# Designing a minibinder for bacterial glycine cleavage system H protein

Target sequence: MSTYPDDLLYSRDHTWARVDDTVVTIGITDFAQENLGDIISVDLYTVDSAVKQGEPFGLIESSKATVELIAPVSGDIIAVNEDLFDDVGVLECDVYDAGWMIAVAIDRVDELDDLLDPDDYEEYVDQVQGRR

Starting binder sequence: SRREFFRRLERALRGDDEALREFIRENYDDARRYLGMPEAQFRRLAERVLDERSERYLEFFRGVLRHTYERYLEEERARQ

The predicted pose of the binder on its target:
């Protein structure tokens, strides 16, 4: 398994966050994708929805379960990857680029301090493996 | 109308699960028009909520509807 991308931050709920000024792009990690199994559908909140750190921004259905997608930061959704509504297959190949889910205009920059860098996320994943 | 849709939505959000399902059923075309949701996503969610009667997807859809209503209220305040 490759190491997690160096340019991202990560949540304990297995989302990645790419920070570009006050816009944060969000998706799931390859660890989350692997644990979900065969992904059937992704449903996301709409543009202009307000999301809060630790609360849902979407729902993902797989062969194993239906789980909430948990926002790593608070703000307003400014973009949604609509390709996911017709083709979830990108999540099996490229969760960190084509598999992005939402972009958020953040309003609480201090929340980025709660996120993990790649090394801390890798350590976290090592700690939780086998618990699922 | 858009204003009437949001008045009905507000009432449905105060109601129980069946009130919300009935709102979605009775206002299907307006919901498709006013929610800002891609057509494919809307059709799939409505099918899971109305045909399959999924409680999980109803709670998700309730979240979408609440956020949409809150955005509508902010737009209305901005006009004043």

All structures and binding effects here are computed predictions, not measurements.

## Trial 1

Problem: Binder Q41 hydrogen-bonds to target L44's backbone and touches F85, R48 forms a salt bridge with target E61, and G63 grazes target Y45. Does Q41R/R48N/G63V hold onto the target as well as the starting design?

Solution: No, it is predicted to hold on less well, so the starting design stays. The variant's placement is uncertain. Asparagine cannot keep the salt bridge, a plausible cost, though any of the mutations could be responsible.

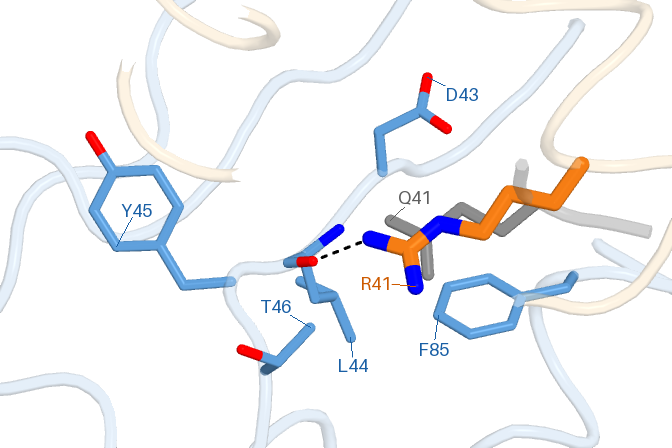
Q41R near target D43, L44 and F85, with the old side chain gray, the new one orange and target residues blue. Here and below, any dashes link polar atoms that lie close in one sampled model; only those that persist from model to model count as bonds in the text.

## Trial 2

Problem: Binder P38 rests against target E82 and F85, Q41 bonds to target L44's backbone, and Y57 touches target L59 and hydrogen-bonds to E61. How does P38S/Q41R/Y57W stack up against the best design so far?

Solution: Predicted binding is roughly level, and the variant is not kept. R41 and W57 preserve the old contacts and both reach target D43, R41 through a salt bridge. S38 loses steady contact, and binder M37, L45 and R56 shed contacts too, so gains may cancel losses.

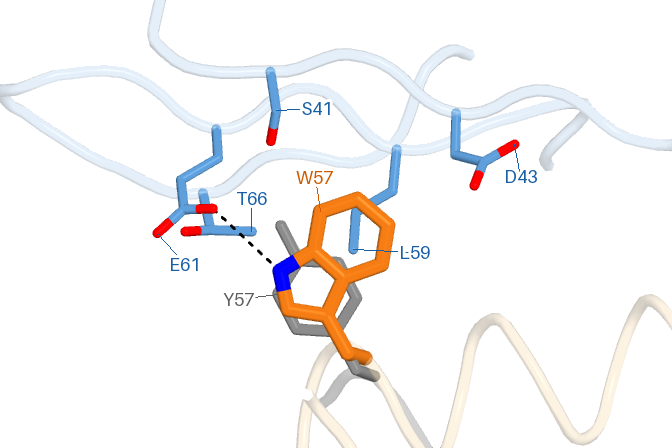
Y57W beside target D43, L59 and E61.

## Trial 3

Problem: Binder F60 nestles among target D43, L44, Y45, G58 and L59. Binder H67 meets target Y45, S49 and the A50 backbone, while T68 has no steady partner. How does F60L/H67N/T68A affect complex formation?

Solution: Complex formation is predicted to be disfavoured, and the variant is dropped. No dependable binding geometry emerges. Leucine may cover the patch less fully than phenylalanine, but this trial cannot separate the mutations.

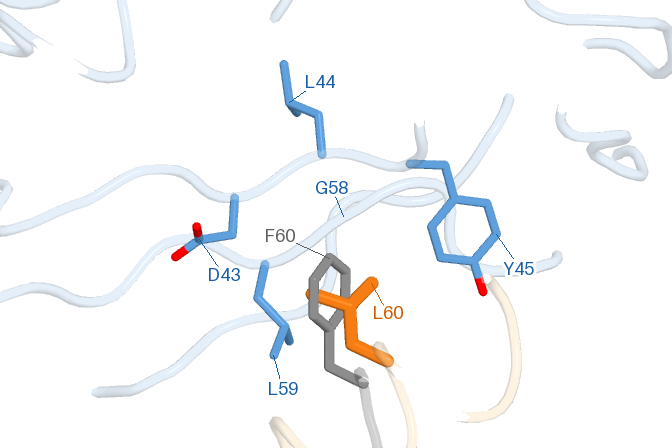
F60L among target D43, L44, Y45, G58 and L59.

## Trial 4

Problem: Binder P38 touches target E82 and F85, R48 pairs with target E61, and F60 lies between target Y45 and L59. How does binding shift, if at all, with P38Y/R48Y/F60V?

Solution: Predicted binding shifts sharply downward, so nothing carries forward. The new contacts are uncertain. Losing both a charge pair and a broad aromatic contact is a likely cause, and the bulkier Y38 could contribute.

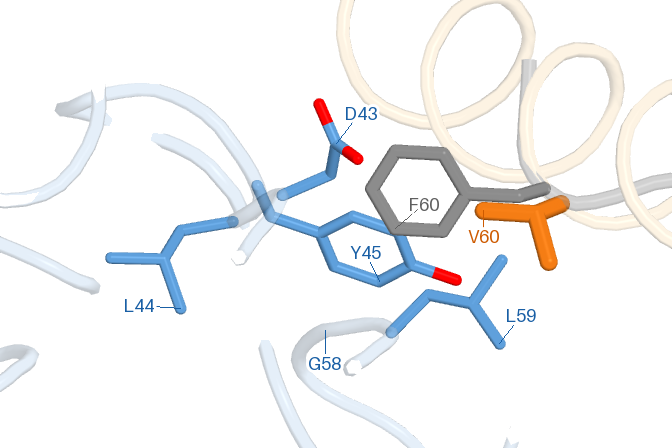
F60V, laid onto the earlier design's pose, near target L44, Y45 and L59.

## Trial 5

Problem: Binder R44 touches target S41, salt-bridges to D43 and bonds to the F85 backbone. Binder R48 pairs with target E61, and R71 meets target D48 and the V47 backbone. Does R44K/R48Y/R71Y undermine what the best design so far does well?

Solution: Yes, predicted binding suffers badly, and the variant is discarded. It has no reliable docking position. Removing these arginines probably suits the acidic surface poorly: tyrosine has no positive charge, and lysine offers fewer hydrogen bonds.

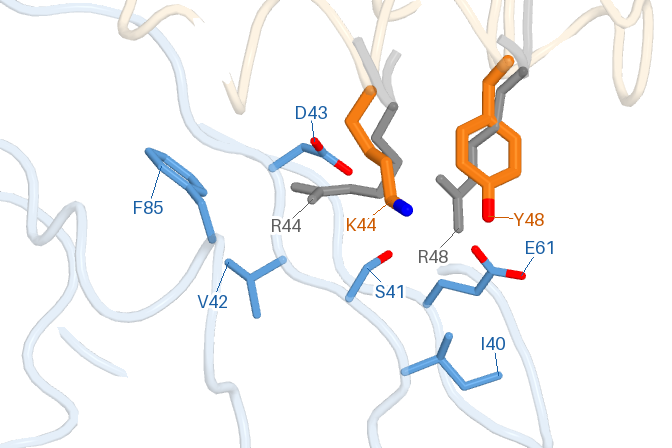
R44K/R48Y, laid onto the earlier design's pose, near target D43, E61 and F85.

## Trial 6

Problem: Binder R44 pairs with target D43, Y57 meets target L59 and E61, and H67 bonds to target A50's backbone. Is R44W/Y57H/H67A going to bind worse?

Solution: Yes, it is predicted to bind far worse and is set aside. Where it would sit is unclear. Tryptophan cannot replace arginine's charge, and alanine has no side-chain hydrogen bond to offer, but no single mutation can be blamed.

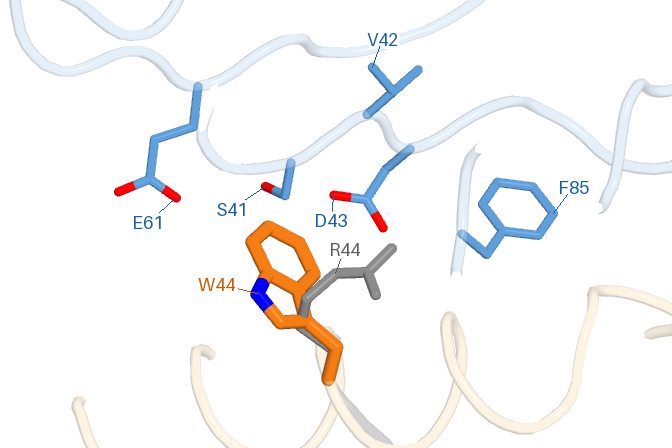
R44W, laid onto the earlier design's pose, near target S41, D43 and F85.

## Trial 7

Problem: Binder F60 spans target D43, L44, Y45, G58 and L59. With F60L alone, does the binder hold on as well as before?

Solution: No, the predicted hold is weaker, and F60 stays. The variant lacks a trustworthy placement. A flat ring probably covers the exposed surface by target G58 better than a smaller, branched side chain. This mutation alone could explain trial 3.

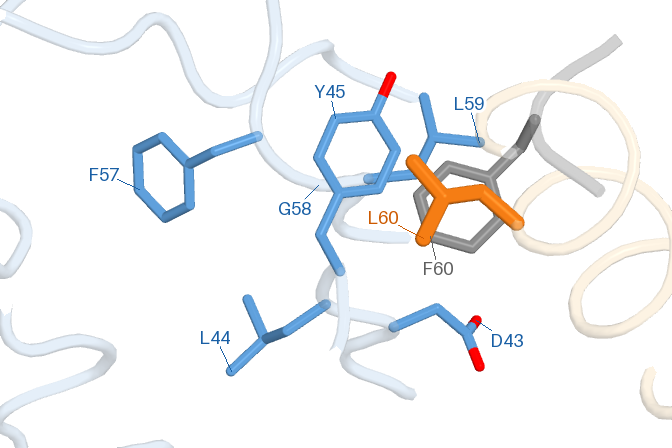
F60L beside target Y45, G58 and L59.

## Trial 8

Problem: Binder H67 touches target Y45 and S49 and hydrogen-bonds to the A50 backbone. How does H67N compare with the best design so far?

Solution: The two are roughly level in predicted binding, so the starting design remains. N67 keeps only the contact with target S49. Histidine's ring therefore seems dispensable here.

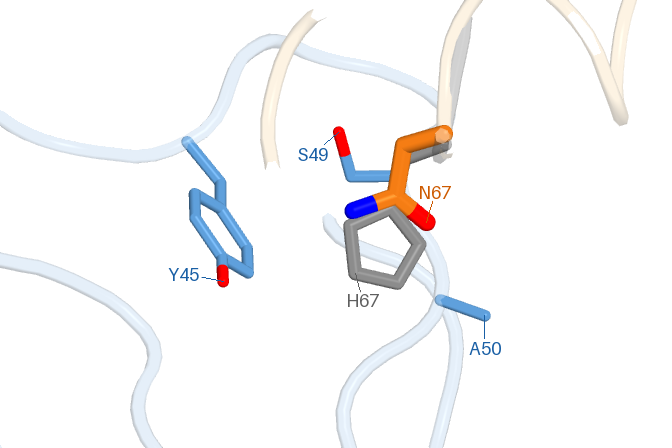
H67N near target Y45, S49 and A50.

## Trial 9

Problem: Binder V64 leans on target Y45, H67 meets target Y45, S49 and A50, and Y72 makes no lasting contact. What does V64I/H67N/Y72F do to complex formation?

Solution: Complex formation is predicted to be favoured, making this the best design so far. I64 still meets target Y45, N67 touches S49 and bonds to the A50 backbone, and F72 stays clear of the target. Since H67N alone was neutral, the other mutations probably matter. Isoleucine may fit the tyrosine ring more snugly, though its effect is not isolated.

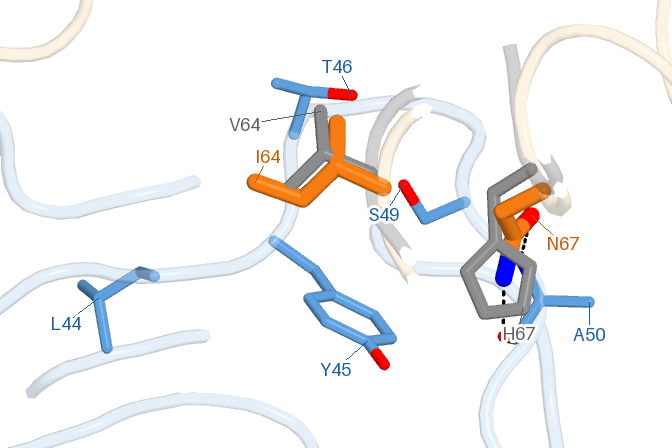
V64I/H67N near target Y45, S49 and A50.

## Trial 10

Problem: Binder F60 sits against target residues 43–45, G58 and L59. Which way, if any, does binding move with F60W?

Solution: It is predicted to move far downward, so F60 is retained. The variant finds no convincing position on the target. Tryptophan may be too bulky and leucine too small, suggesting a site that selects for shape as well as hydrophobicity.

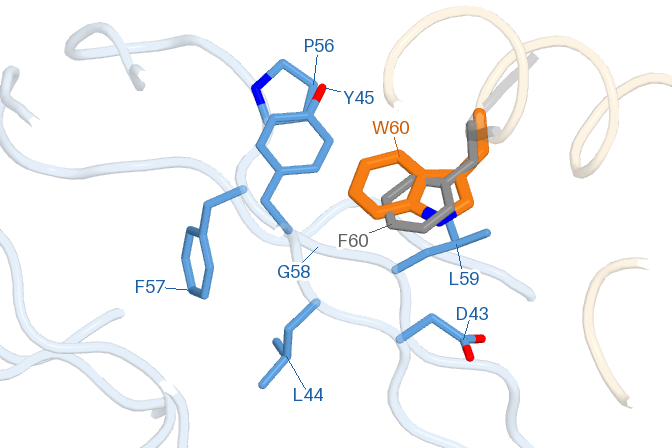
F60W among target L44, Y45, F57, G58 and L59.

## Trial 11

Problem: Binder A40 only brushes target F85 and D86, Q41 bonds to target L44's backbone, and R48 pairs with target E61. Does A40M/Q41M/R48N undermine the existing interface?

Solution: Yes, predicted binding falls steeply, and the mutations are dropped. The new contacts cannot be assigned. M41 lacks a side-chain hydrogen-bond donor and N48 lacks a charge, so the loss of polar anchors is a reasonable suspect.

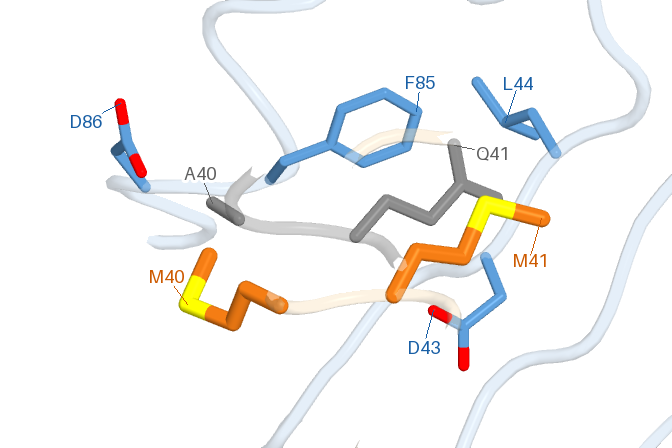
A40M/Q41M near target L44, F85 and D86.

## Trial 12

Problem: Binder Y57 lies against target L59 and hydrogen-bonds to E61. Will Y57H bind the target worse?

Solution: No, it is predicted to bind better and becomes the best design so far. H57 keeps the contact with target L59 but loses the bond to E61, and binder L45 slips back from target D43. These contacts do not explain the gain. The result does suggest that Y57H was not the main trouble in trial 6.

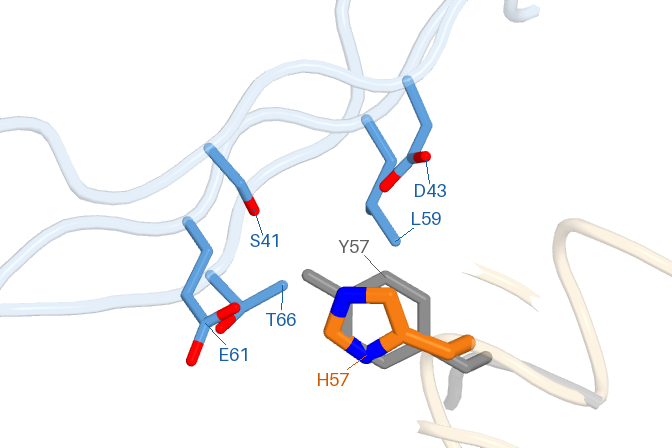
Y57H beside target D43, L59 and E61.

## Trial 13

Problem: Binder G36, in a loop, skims target T46. Binder Q41 and N67 bond to the backbones of target L44 and A50, respectively. Does G36P/Q41H/N67A hold on as well as the best design so far?

Solution: No, it is predicted to hold on much less well and is not kept. Its binding geometry is unresolved. Proline may strain the loop, histidine may miss glutamine's hydrogen bond, and alanine cannot make asparagine's.

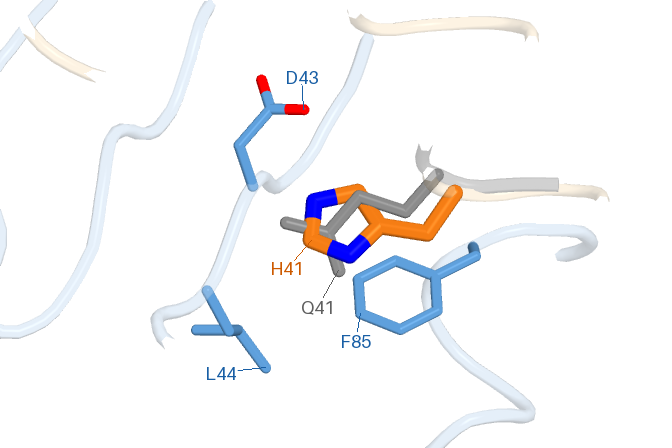
Q41H near target D43, L44 and F85.

## Trial 14

Problem: Binder L45 just reaches target D43, I64 rests on target Y45, and N67 meets target S49 and A50. How does L45Y/I64M/N67T stack up against the best design so far?

Solution: It falls far behind in predicted binding and is discarded. No clear docking arrangement emerges. Threonine may be too short to reach target A50, although a bulky Y45 or flexible M64 on the binder could also be responsible.

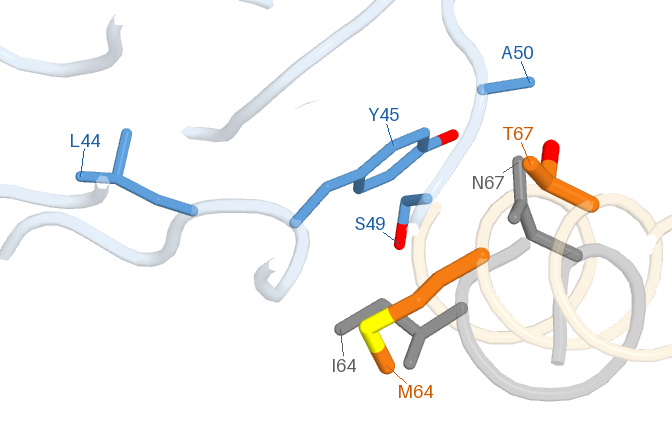
I64M/N67T near target Y45, S49 and A50.

## Trial 15

Problem: Binder P38 touches target E82 and F85, Q41 meets target L44 and F85, and H57 rests on target L59. What is the effect of P38S/Q41R/H57Y on complex formation?

Solution: It is predicted to be strongly disfavoured, so the best design so far stands. S38 loses steady contact, while R41 keeps glutamine's contacts without the salt bridge it made in trial 2. Y57 touches target L59 and bonds to S41 and D43, and binder L45 and R56 regain contacts. Undoing Y57H and losing the proline may both cost something, but the contacts do not explain so large a drop.

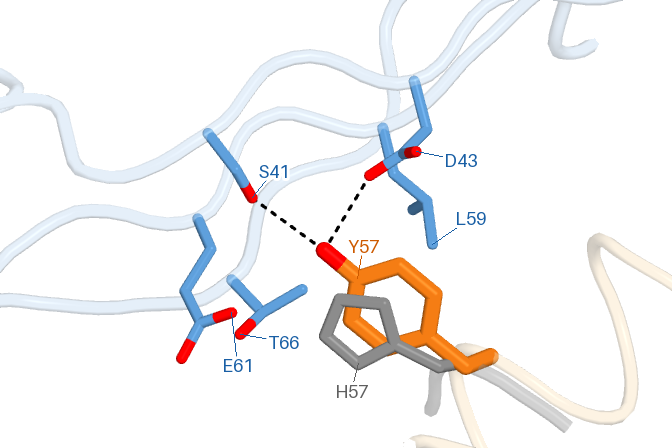
H57Y beside target S41, D43 and L59.

## Trial 16

Problem: Binder G36 lightly touches target T46, R44 now bonds only to target F85's backbone, and N67 bonds to target A50's backbone. How does binding shift, if at all, with G36S/R44L/N67V?

Solution: Predicted binding shifts well downward, and the variant is left behind. Its placement is doubtful. Neither leucine nor valine has a side chain that can hydrogen-bond, which may leave the target's backbone groups unpartnered. G36S could also alter the loop.

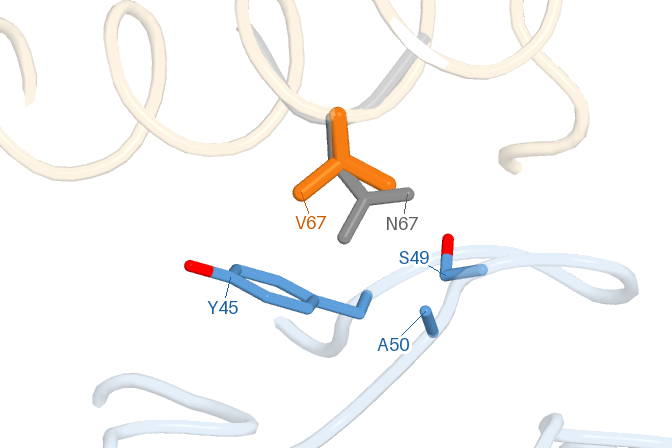
N67V, laid onto the earlier design's pose, near target Y45, S49 and A50.

## Trial 17

Problem: Binder A40 grazes target F85 and D86, while D17 and A46 have no steady target contact. Does D17S/A40I/A46V undermine the best design so far?

Solution: No, it is predicted to build on it, and the mutations are kept. I40 settles against target F85, a natural partner for a larger hydrophobic side chain. S17 and V46 stay off the interface but could act through the binder's fold, so I40 cannot take sole credit.

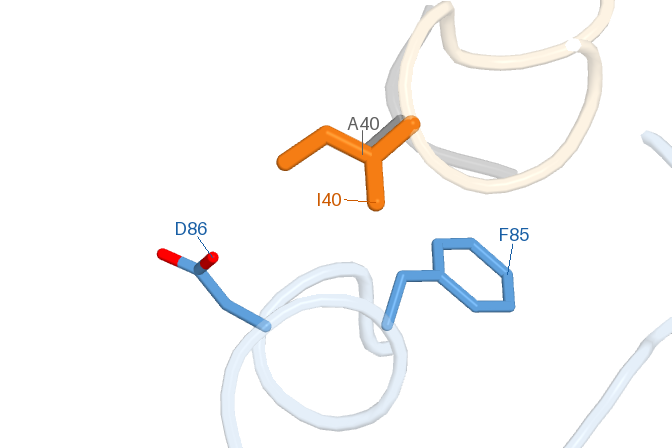
A40I beside target F85 and D86.

## What this target wants

The best design overall carries D17S/A40I/A46V/Y57H/V64I/H67N/Y72F. It is predicted to bind far better than the start, with a confidently modelled interface.

Final binder sequence: SRREFFRRLERALRGDSEALREFIRENYDDARRYLGMPEIQFRRLVERVLDERSERHLEFFRGILRNTYERFLEEERARQ

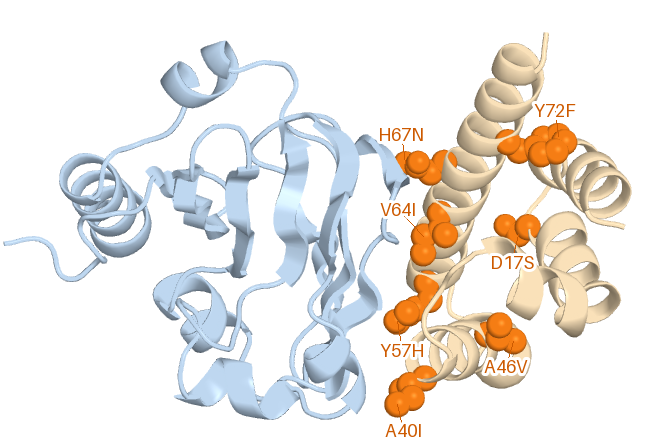
The final complex, with the target pale blue, the binder pale orange and side chains that differ from the start as orange spheres.

The predictions favour a closely fitted hydrophobic core. Binder F60 covers target residues 43–45, G58 and L59, I64 meets target Y45, and P38 and I40 rest against target F85. Beside target L59, histidine is preferred to tyrosine at binder position 57.

Around that core, they favour polar side chains. Binder Q41, R44 and N67 bond to the backbones of target L44, F85 and A50, respectively, while R48 pairs with target E61, and R56 and R71 engage target T66 and D48.

The clearest thing to avoid is replacing binder F60, since both smaller and larger substitutes lower predicted binding. Replacing binder R44 or R48, or putting alanine, valine or threonine at position 67, also looks unfavourable, though those mutations are only tested alongside others.